Scientist: An arginine projects from a target helix, one of many at this site, and meets an isoleucine and two aspartates of our 94-residue minibinder. The target is an integration host factor-like helix-two turn-helix domain-containing protein from Zhihengliuella.

Target sequence: MVLKSLSDEDRAQARAKALRSRTRRAEIKESFRTGNISIGEVLDLAATDEAVGRLRVADLLEAVPGVGHVRAAALMERLGISANRRVRGLGRKQQAALKDHFS

Starting binder: HLDEEEKEAFEVLESAIVEFEKNEDDDKYQIKLLKEFLEMAQIVLDDFDLDNEEVIKIARELLKELKKLKFSESQKELYYEIKEVFKEKLAKHQ

Folding the sequences together gives this model.
């Protein structure tokens, strides 16, 4: 193997970080699904919250009731958003288009 | 492509395997490492983009490395649980 092993403490810190990020993304998706936060609020959070910025746009859209894989992909294609795009990778036009779609 | 979170997670999984092999005489520590591996593998396989061929490739390579290890009787049930998590999550991408 090329990489050296991590210490127990470094491994534990990395695991805790991964769990916090997963939990944060699930919280944001649930809040968006229920309407407690808007698409604009998700986009704003992504600017300063690395876990939120790493959300895939497809995963966020699929949190919406009635929006499955097919509908999410169709919306992303119409808006010119690549299938693997993360929220932090959206350009200004794409962000505006998403806001308009959910307005 | 792997983002930084994906790279860090795979490094944790790899480190657990390396440390497992180094500690052949410490059954309790090896069990701890397997539990850490399982927890992290569930996060990786649930949260990461399994349509990404590189993620899938690395996940399969980790399973191969895990299968090469020697497990005590006290470790086998945990090993089978780890294998089942990989099998379930990776089967959708064959």
């Amino acid at each position: 193997m090329v990489l050296k092993s991590l210490s127990d403490e470094d491994r534990a810190q990395a695991r805790a970080k991964a769990l916090r990020s997963r939990t944060r993304r699930a919280e944001i998706k649930e809040s968006f699904r229920t309407g407690n936060i808007s698409i604009g609020e998700v986009l704003d959070l992504a600017a300063t919250d690395e876990a939120v910025g790493r959300l895939r746009v497809a995963d966020l859209l699929e949190a919406v009731p009635g929006v499955g894989h097919v509908r999410a992909a169709a919306l992303m294609e119409r808006l010119g958003i690549s299938a693997n795009r993360r929220v932090r990778g959206l350009g200004r036009k794409q962000q505006a288009a998403l806001k308009d779609h959910f307005s | 492509h792997l983002d930084e979170e994906e790279k860090e997670a795979f490094e944790v999984l790899e480190s657990a395997i390396v440390e497992f092999e180094k500690n052949e005489d410490d059954d309790k520590y090896q069990i701890k490492l397997l539990k850490e591996f399982l927890e992290m593998a569930q996060i990786v396989l649930d949260d990461f983009d399994l349509d990404n061929e590189e993620v899938i490739k690395i996940a399969r390579e980790l399973l191969k490395e895990l299968k090469k290890l020697k497990f005590s009787e006290s470790q086998k049930e945990l090993y089978y649980e780890i294998k089942e998590v990989f099998k379930e999550k990776l089967a959708k991408h064959q």

Colleague: Every structure and binding outcome here is a computed prediction, not a measurement. Each candidate makes substitutions in the binder and is compared with the running best, initially the starting design.

Scientist: Suppose I say I43W/D49N would impair recognition of the target. True?

Colleague: Not true; predicted recognition stays steady. On binder helix 2, W43 covers target A18, L19 and R22, as isoleucine does. In the following loop, N49 still touches target R56 but loses the salt bridge. The starting design remains the running best.

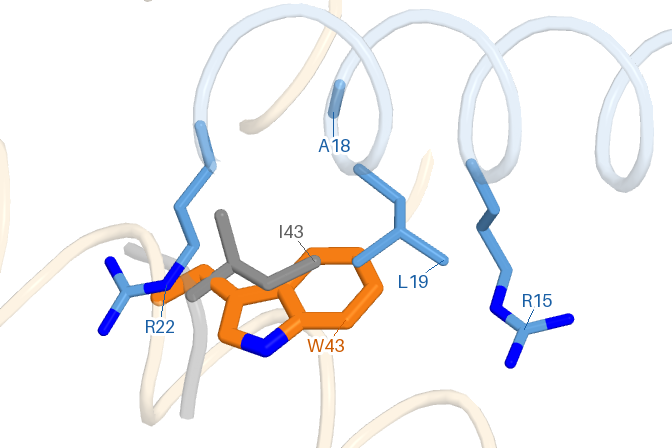
I43W beside target A18, L19 and R22, with the old side chain gray, the new one orange and target residues blue. Throughout, dashed lines are the polar contacts of just the one model drawn; only those that persist from model to model count as bonds in the text.

Scientist: What happens to binding with D3S/E6N/E8Q/D46Q?

Colleague: It probably deteriorates sharply, and no reliable complex emerges. These acids pair with target R86, R56, K17 and R22. Neutralizing them together plausibly removes too much attraction to a positively charged surface.

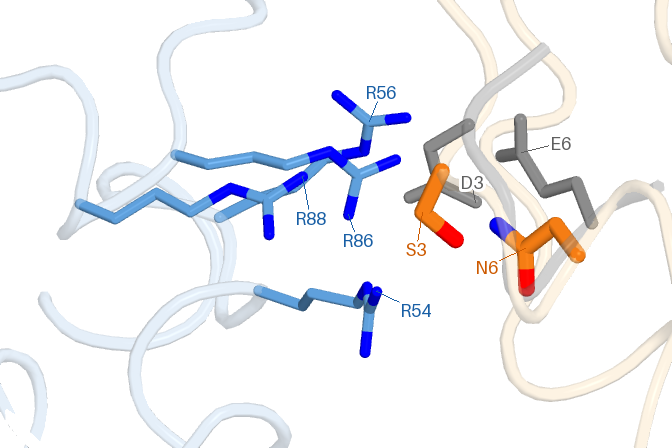
D3S/E6N laid onto the earlier design's pose, near target R54, R56, R86 and R88.

Scientist: Is D3P/E11D/E14R/Y29D harmful or helpful to the complex?

Colleague: Harmful, the prediction says. P3 gives up the salt bridge to target R86, and D29 loses tyrosine's hydrogen bonds to target D8 and R11. Either loss could matter. D11 still just grazes target L6, while binder position 14 moves from target M1 to L3.

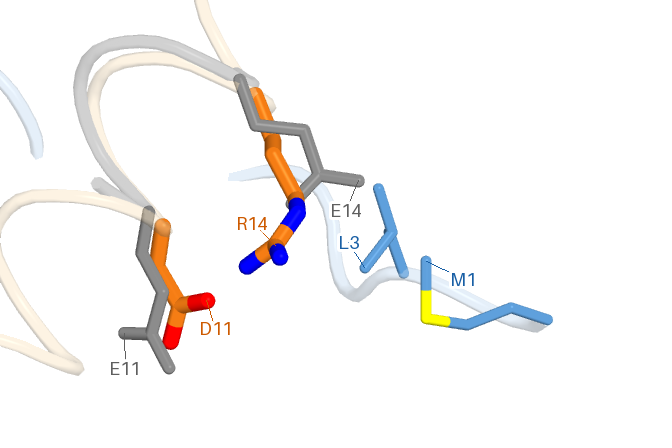
E14R/E11D near target M1 and L3.

Scientist: How does E5A affect the thermodynamic favourability of binding?

Colleague: It is predicted to go up, making this the running best. On binder helix 1, alanine still rests against target R54 but gives up the salt bridge to target R25. Binder E39 gains packing against target R15, while some helix 1 contacts vanish. The contacts don't readily explain the gain.

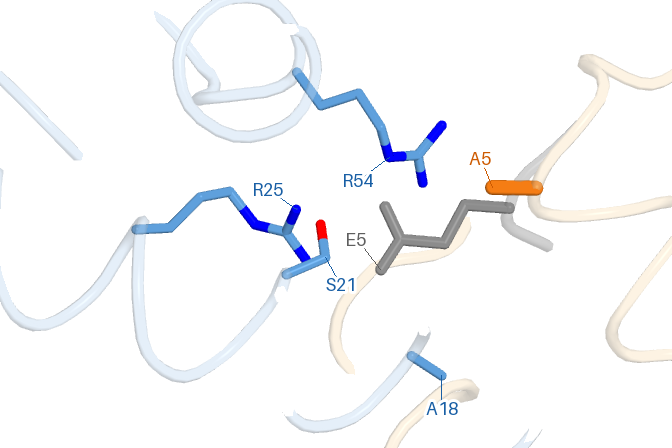
E5A with target A18, S21, R25 and R54.

Scientist: In what direction, if any, would D3N/E19A/K32R/F48I move binding?

Colleague: Steeply downward in the prediction, with no dependable placement of the binder. In the running best, D3 pairs with target R54, R86 and R88, which neutral asparagine cannot do. But binder K32 also pairs with target D8, and F48 has a backbone hydrogen bond to target R56, so the cause is uncertain.

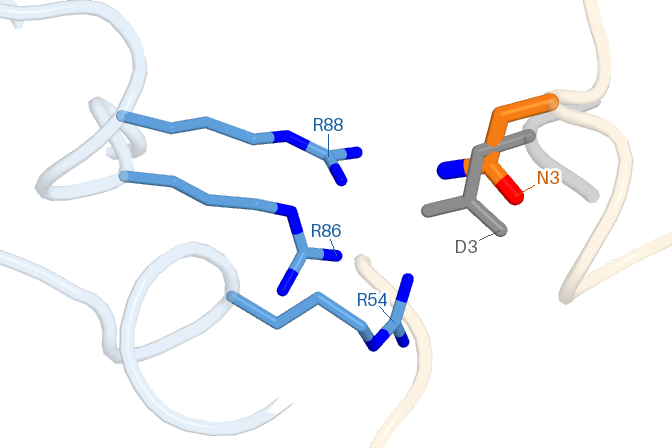
D3N laid onto the earlier design's pose, near target R54, R86 and R88.

Scientist: Would S15M/D47E make the binder better?

Colleague: Probably not; it looks far worse, and its modelled position is unreliable. Binder S15 fits against target L6 and hydrogen-bonds to R11, while binder D47 pairs with target R25. Both replacements are longer and may not fit.

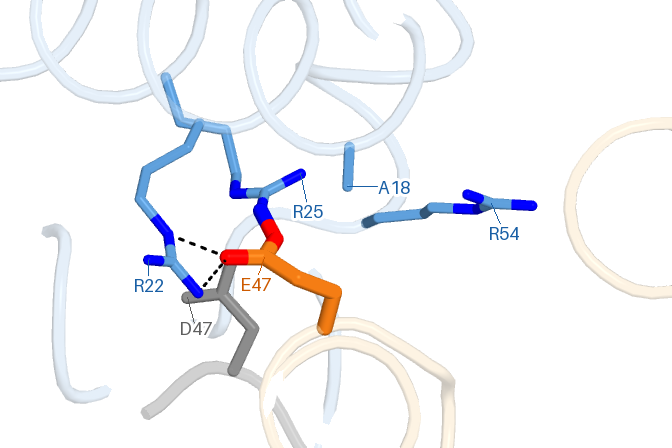
D47E near target A18, R22, R25 and R54.

Scientist: E11R/V12A/S15F/E36M would impair recognition. True?

Colleague: True, severely, by prediction; no convincing binding arrangement appears. It removes the acids that pair with target K4, R11 and R15, trims the valine against target R11, and puts a ring in the serine's place. Any of these could contribute.

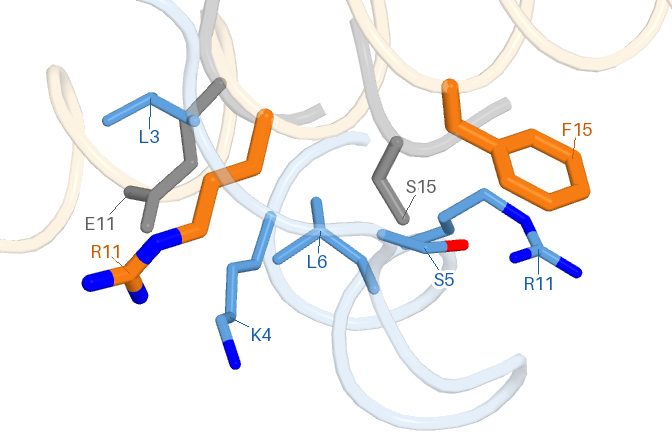
E11R/S15F near target L3, K4, S5, L6 and R11.

Scientist: What happens when the binder carries E11H/L90K?

Colleague: Binding probably improves, and this becomes the running best. H11 trades a salt bridge with target K4 for light contact with K4 and L6. Binder S15 loses its hydrogen bond to target R11 but regains one to the target L6 backbone, and binder E19 regains one to target S5. That loop may sit better, though K90, with no lasting target contact, could contribute indirectly.

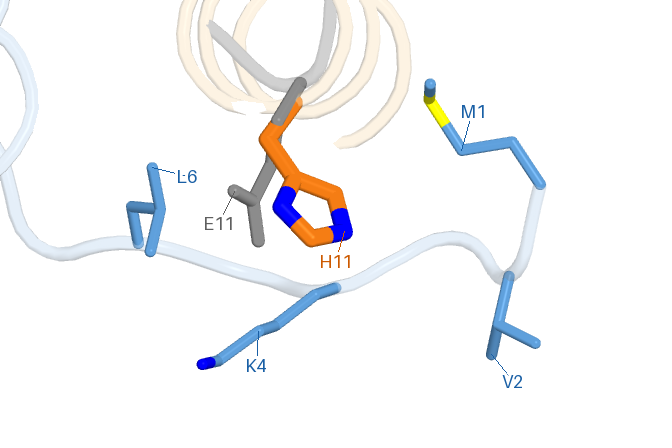
E11H with target M1, V2, K4 and L6.

Scientist: Does Y29R/I43F/D46E/D47E harm or help?

Colleague: It is predicted to do great harm. Binder R29 pairs with target D8 but brings positive charge near target R11, and F43 loses target L19. E46 gains a salt bridge to target R22, while E47 keeps the one to R25 but loses those to R54 and R86. Keeping the charge at position 47 may not be enough.

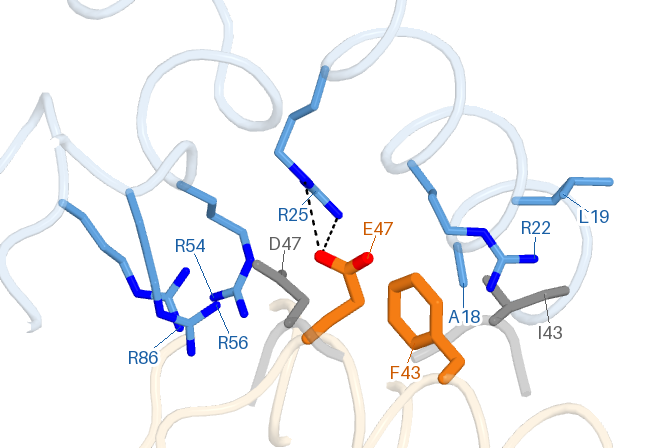
D47E/I43F with target A18, L19, R22, R25, R54, R56 and R86.

Scientist: And the favourability of binding with D47Y/D51Y?

Colleague: It drops a long way in the prediction, leaving the complex's geometry uncertain. Binder D47 sits among target R25, R54 and R86, and D51 hydrogen-bonds to target N84. Bulky, neutral tyrosines probably suit this charged corner poorly.

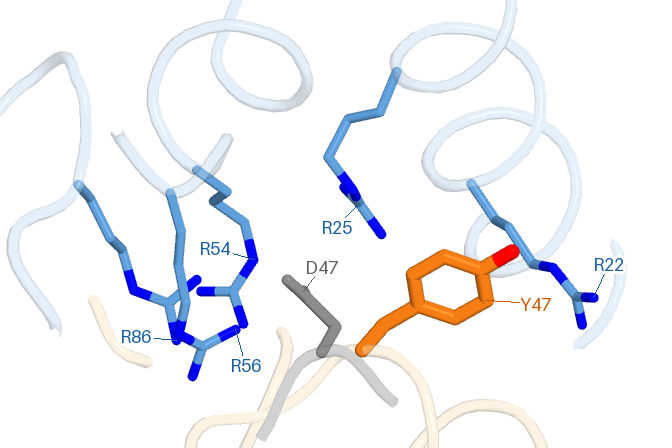
D47Y laid onto the earlier design's pose, near target R22, R25, R54, R56 and R86.

Scientist: Which way would H1S/A16V/Q42D/A59I move binding?

Colleague: Upward, as modelled, so all four carry forward in the running best. On helix 2, D42 keeps the backbone hydrogen bond to target R22 and adds a salt bridge. That is an appealing explanation, but it isn't isolated. V16 only brushes target R11, and S1 and I59 make no lasting target contact.

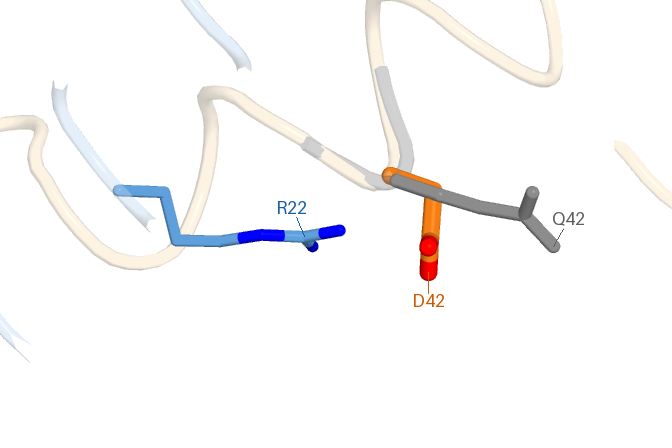
Q42D beside target R22.

Scientist: Would D3Q/A5K/E14D/K22E improve the binder?

Colleague: Probably not; it looks much worse. Q3 loses the salt bridges to target R54 and R88, and K5 puts positive charge beside that same R54, so attraction likely gives way to repulsion. Binder positions 14 and 22 have little or no target contact either way.

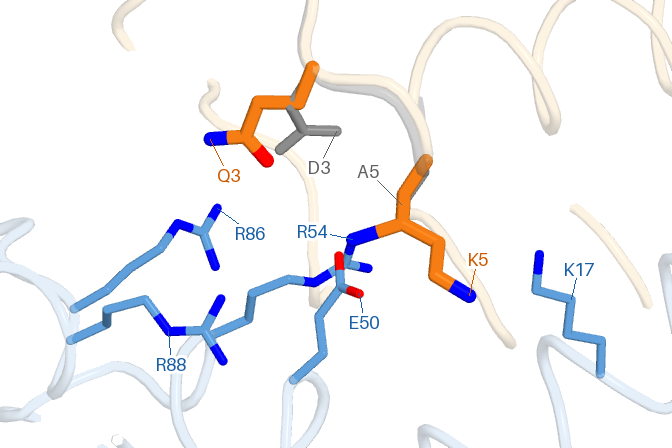
A5K/D3Q with target K17, E50, R54, R86 and R88.

Scientist: H11Y/Y29R/D47I/D51E would impair recognition. Is that so?

Colleague: Yes, predicted recognition suffers. I47 loses the salt bridges to target R25, R54 and R86, and Y11 loses histidine's hydrogen bond to the target K4 backbone. Binder R29 again crowds the like charge of target R11. E51 keeps hold of target N84, and binder D3 and E6 pick up target R86, apparently without compensating.

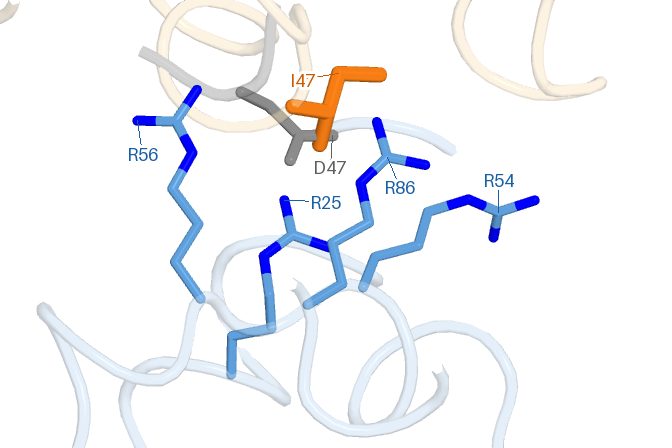
D47I with target R25, R54, R56 and R86.

Scientist: What becomes of binding with D3S/D46G?

Colleague: It probably deteriorates. S3 lets go of target R54 and R88. G46 gains a backbone hydrogen bond to target R56, but binder D47 loses one to target R54. The missing salt bridges may be responsible, though glycine can also loosen a helix.

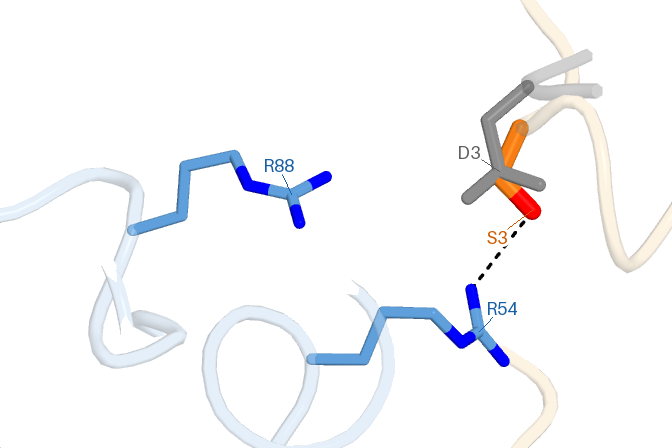
D3S near target R54 and R88.

Scientist: Is M40W harmful or helpful?

Colleague: Very harmful, by prediction. On helix 2, methionine lies against target R15 and A18; tryptophan keeps both and adds A14. Yet binder H11 loses its hydrogen bond to the target K4 backbone. Perhaps the rigid ring shifts the fit where flexible methionine adapts.

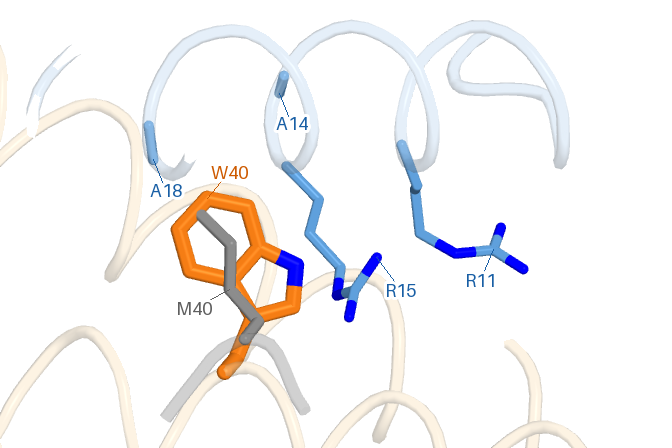
M40W with target R11, A14, R15 and A18.

Scientist: How does E14L/V16M affect the favourability of binding?

Colleague: It is expected to go down. Binder L14 and M16 turn glancing contacts with target L3 and R11 into closer packing. However, binder E8 loses target A14, and binder K89 approaches the like charge of target R22, even as D46 pairs with that arginine. These mixed changes offer no clear explanation.

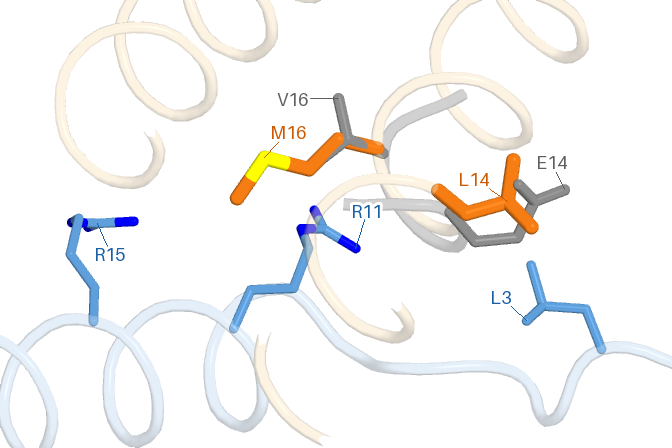
V16M/E14L with target L3, R11 and R15.

Scientist: Where would S15F/E36W move binding?

Colleague: Far downward, as computed, without a trustworthy bound structure. Phenylalanine cannot supply serine's hydrogen bond to the target L6 backbone, nor tryptophan the glutamate's salt bridges to target R11 and R15. Both rings may also crowd the interface.

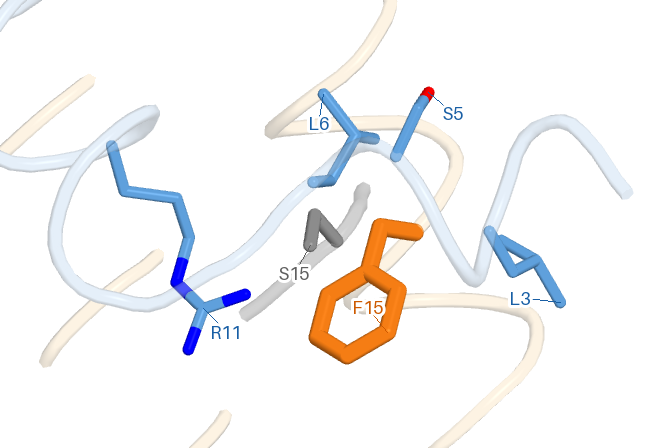
S15F near target L3, S5, L6 and R11.

Scientist: Would V12Y/D42Q/I43M/S74E make a better binder?

Colleague: Probably not; it looks considerably worse. Q42 loses both the salt bridge and the hydrogen bond to target R22. Y12 leaves target L6 for A14 and R15, and binder H11 and Y29 each lose a hydrogen bond, suggesting a disturbed fit. M43 keeps isoleucine's contacts, and E74 stays clear of the target.

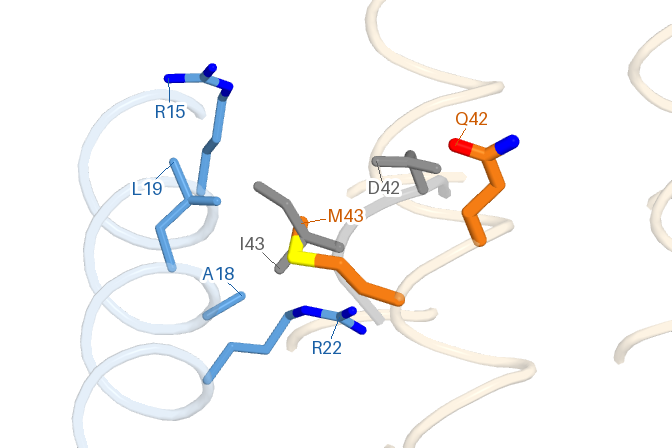
I43M/D42Q with target R15, A18, L19 and R22.

Scientist: E36R would impair recognition. True?

Colleague: True; the predicted loss is large, and the binder finds no reliable position. Although binder E36 lies near the like charge of target D8, it pairs with target R11 and R15. Reversing its charge probably turns those attractions into repulsions.

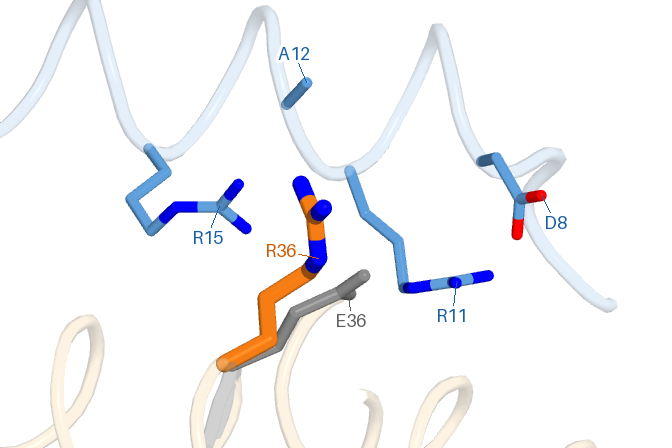
E36R laid onto the earlier design's pose, near target D8, R11, A12 and R15.

Scientist: So which design is best overall?

Colleague: The one carrying H1S/E5A/E11H/A16V/Q42D/A59I/L90K. Its modelled interface is confident, and it is predicted to bind far better than the start.

Final binder: SLDEAEKEAFHVLESVIVEFEKNEDDDKYQIKLLKEFLEMADIVLDDFDLDNEEVIKIIRELLKELKKLKFSESQKELYYEIKEVFKEKKAKHQ

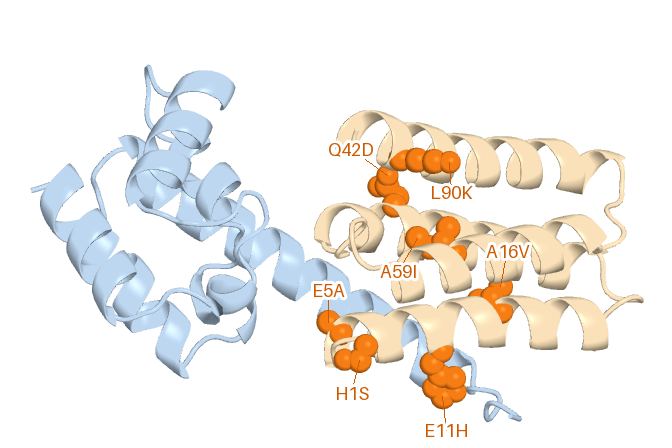
The final complex, with the target pale blue, the binder pale orange and side chains that differ from the start as orange spheres.

Scientist: What does this target want from a binder?

Colleague: The predictions favor well-placed acids facing its arginines: binder E36 at target R11 and R15, E39 at R15, D42 at R22, D47 among R25, R54 and R86, and D3 at R54 and R88. Not every salt bridge is needed, since alanine is preferred to glutamate at binder position 5.

They also favor moderately sized nonpolar side chains: binder V12 against target L6 and R11, and M40 and I43 around target A18, though position 43 seems to tolerate tryptophan. Binder H11, S15 and E19 hydrogen-bond to the target's loop from K4 to L6, and binder Y29 to target D8 and R11.

The clearest things to avoid are arginine at binder position 36 and tryptophan at 40. Enlarging S15, replacing D3, Y29 or D47, and putting lysine at position 5 also look unfavourable, though those substitutions only appear alongside others.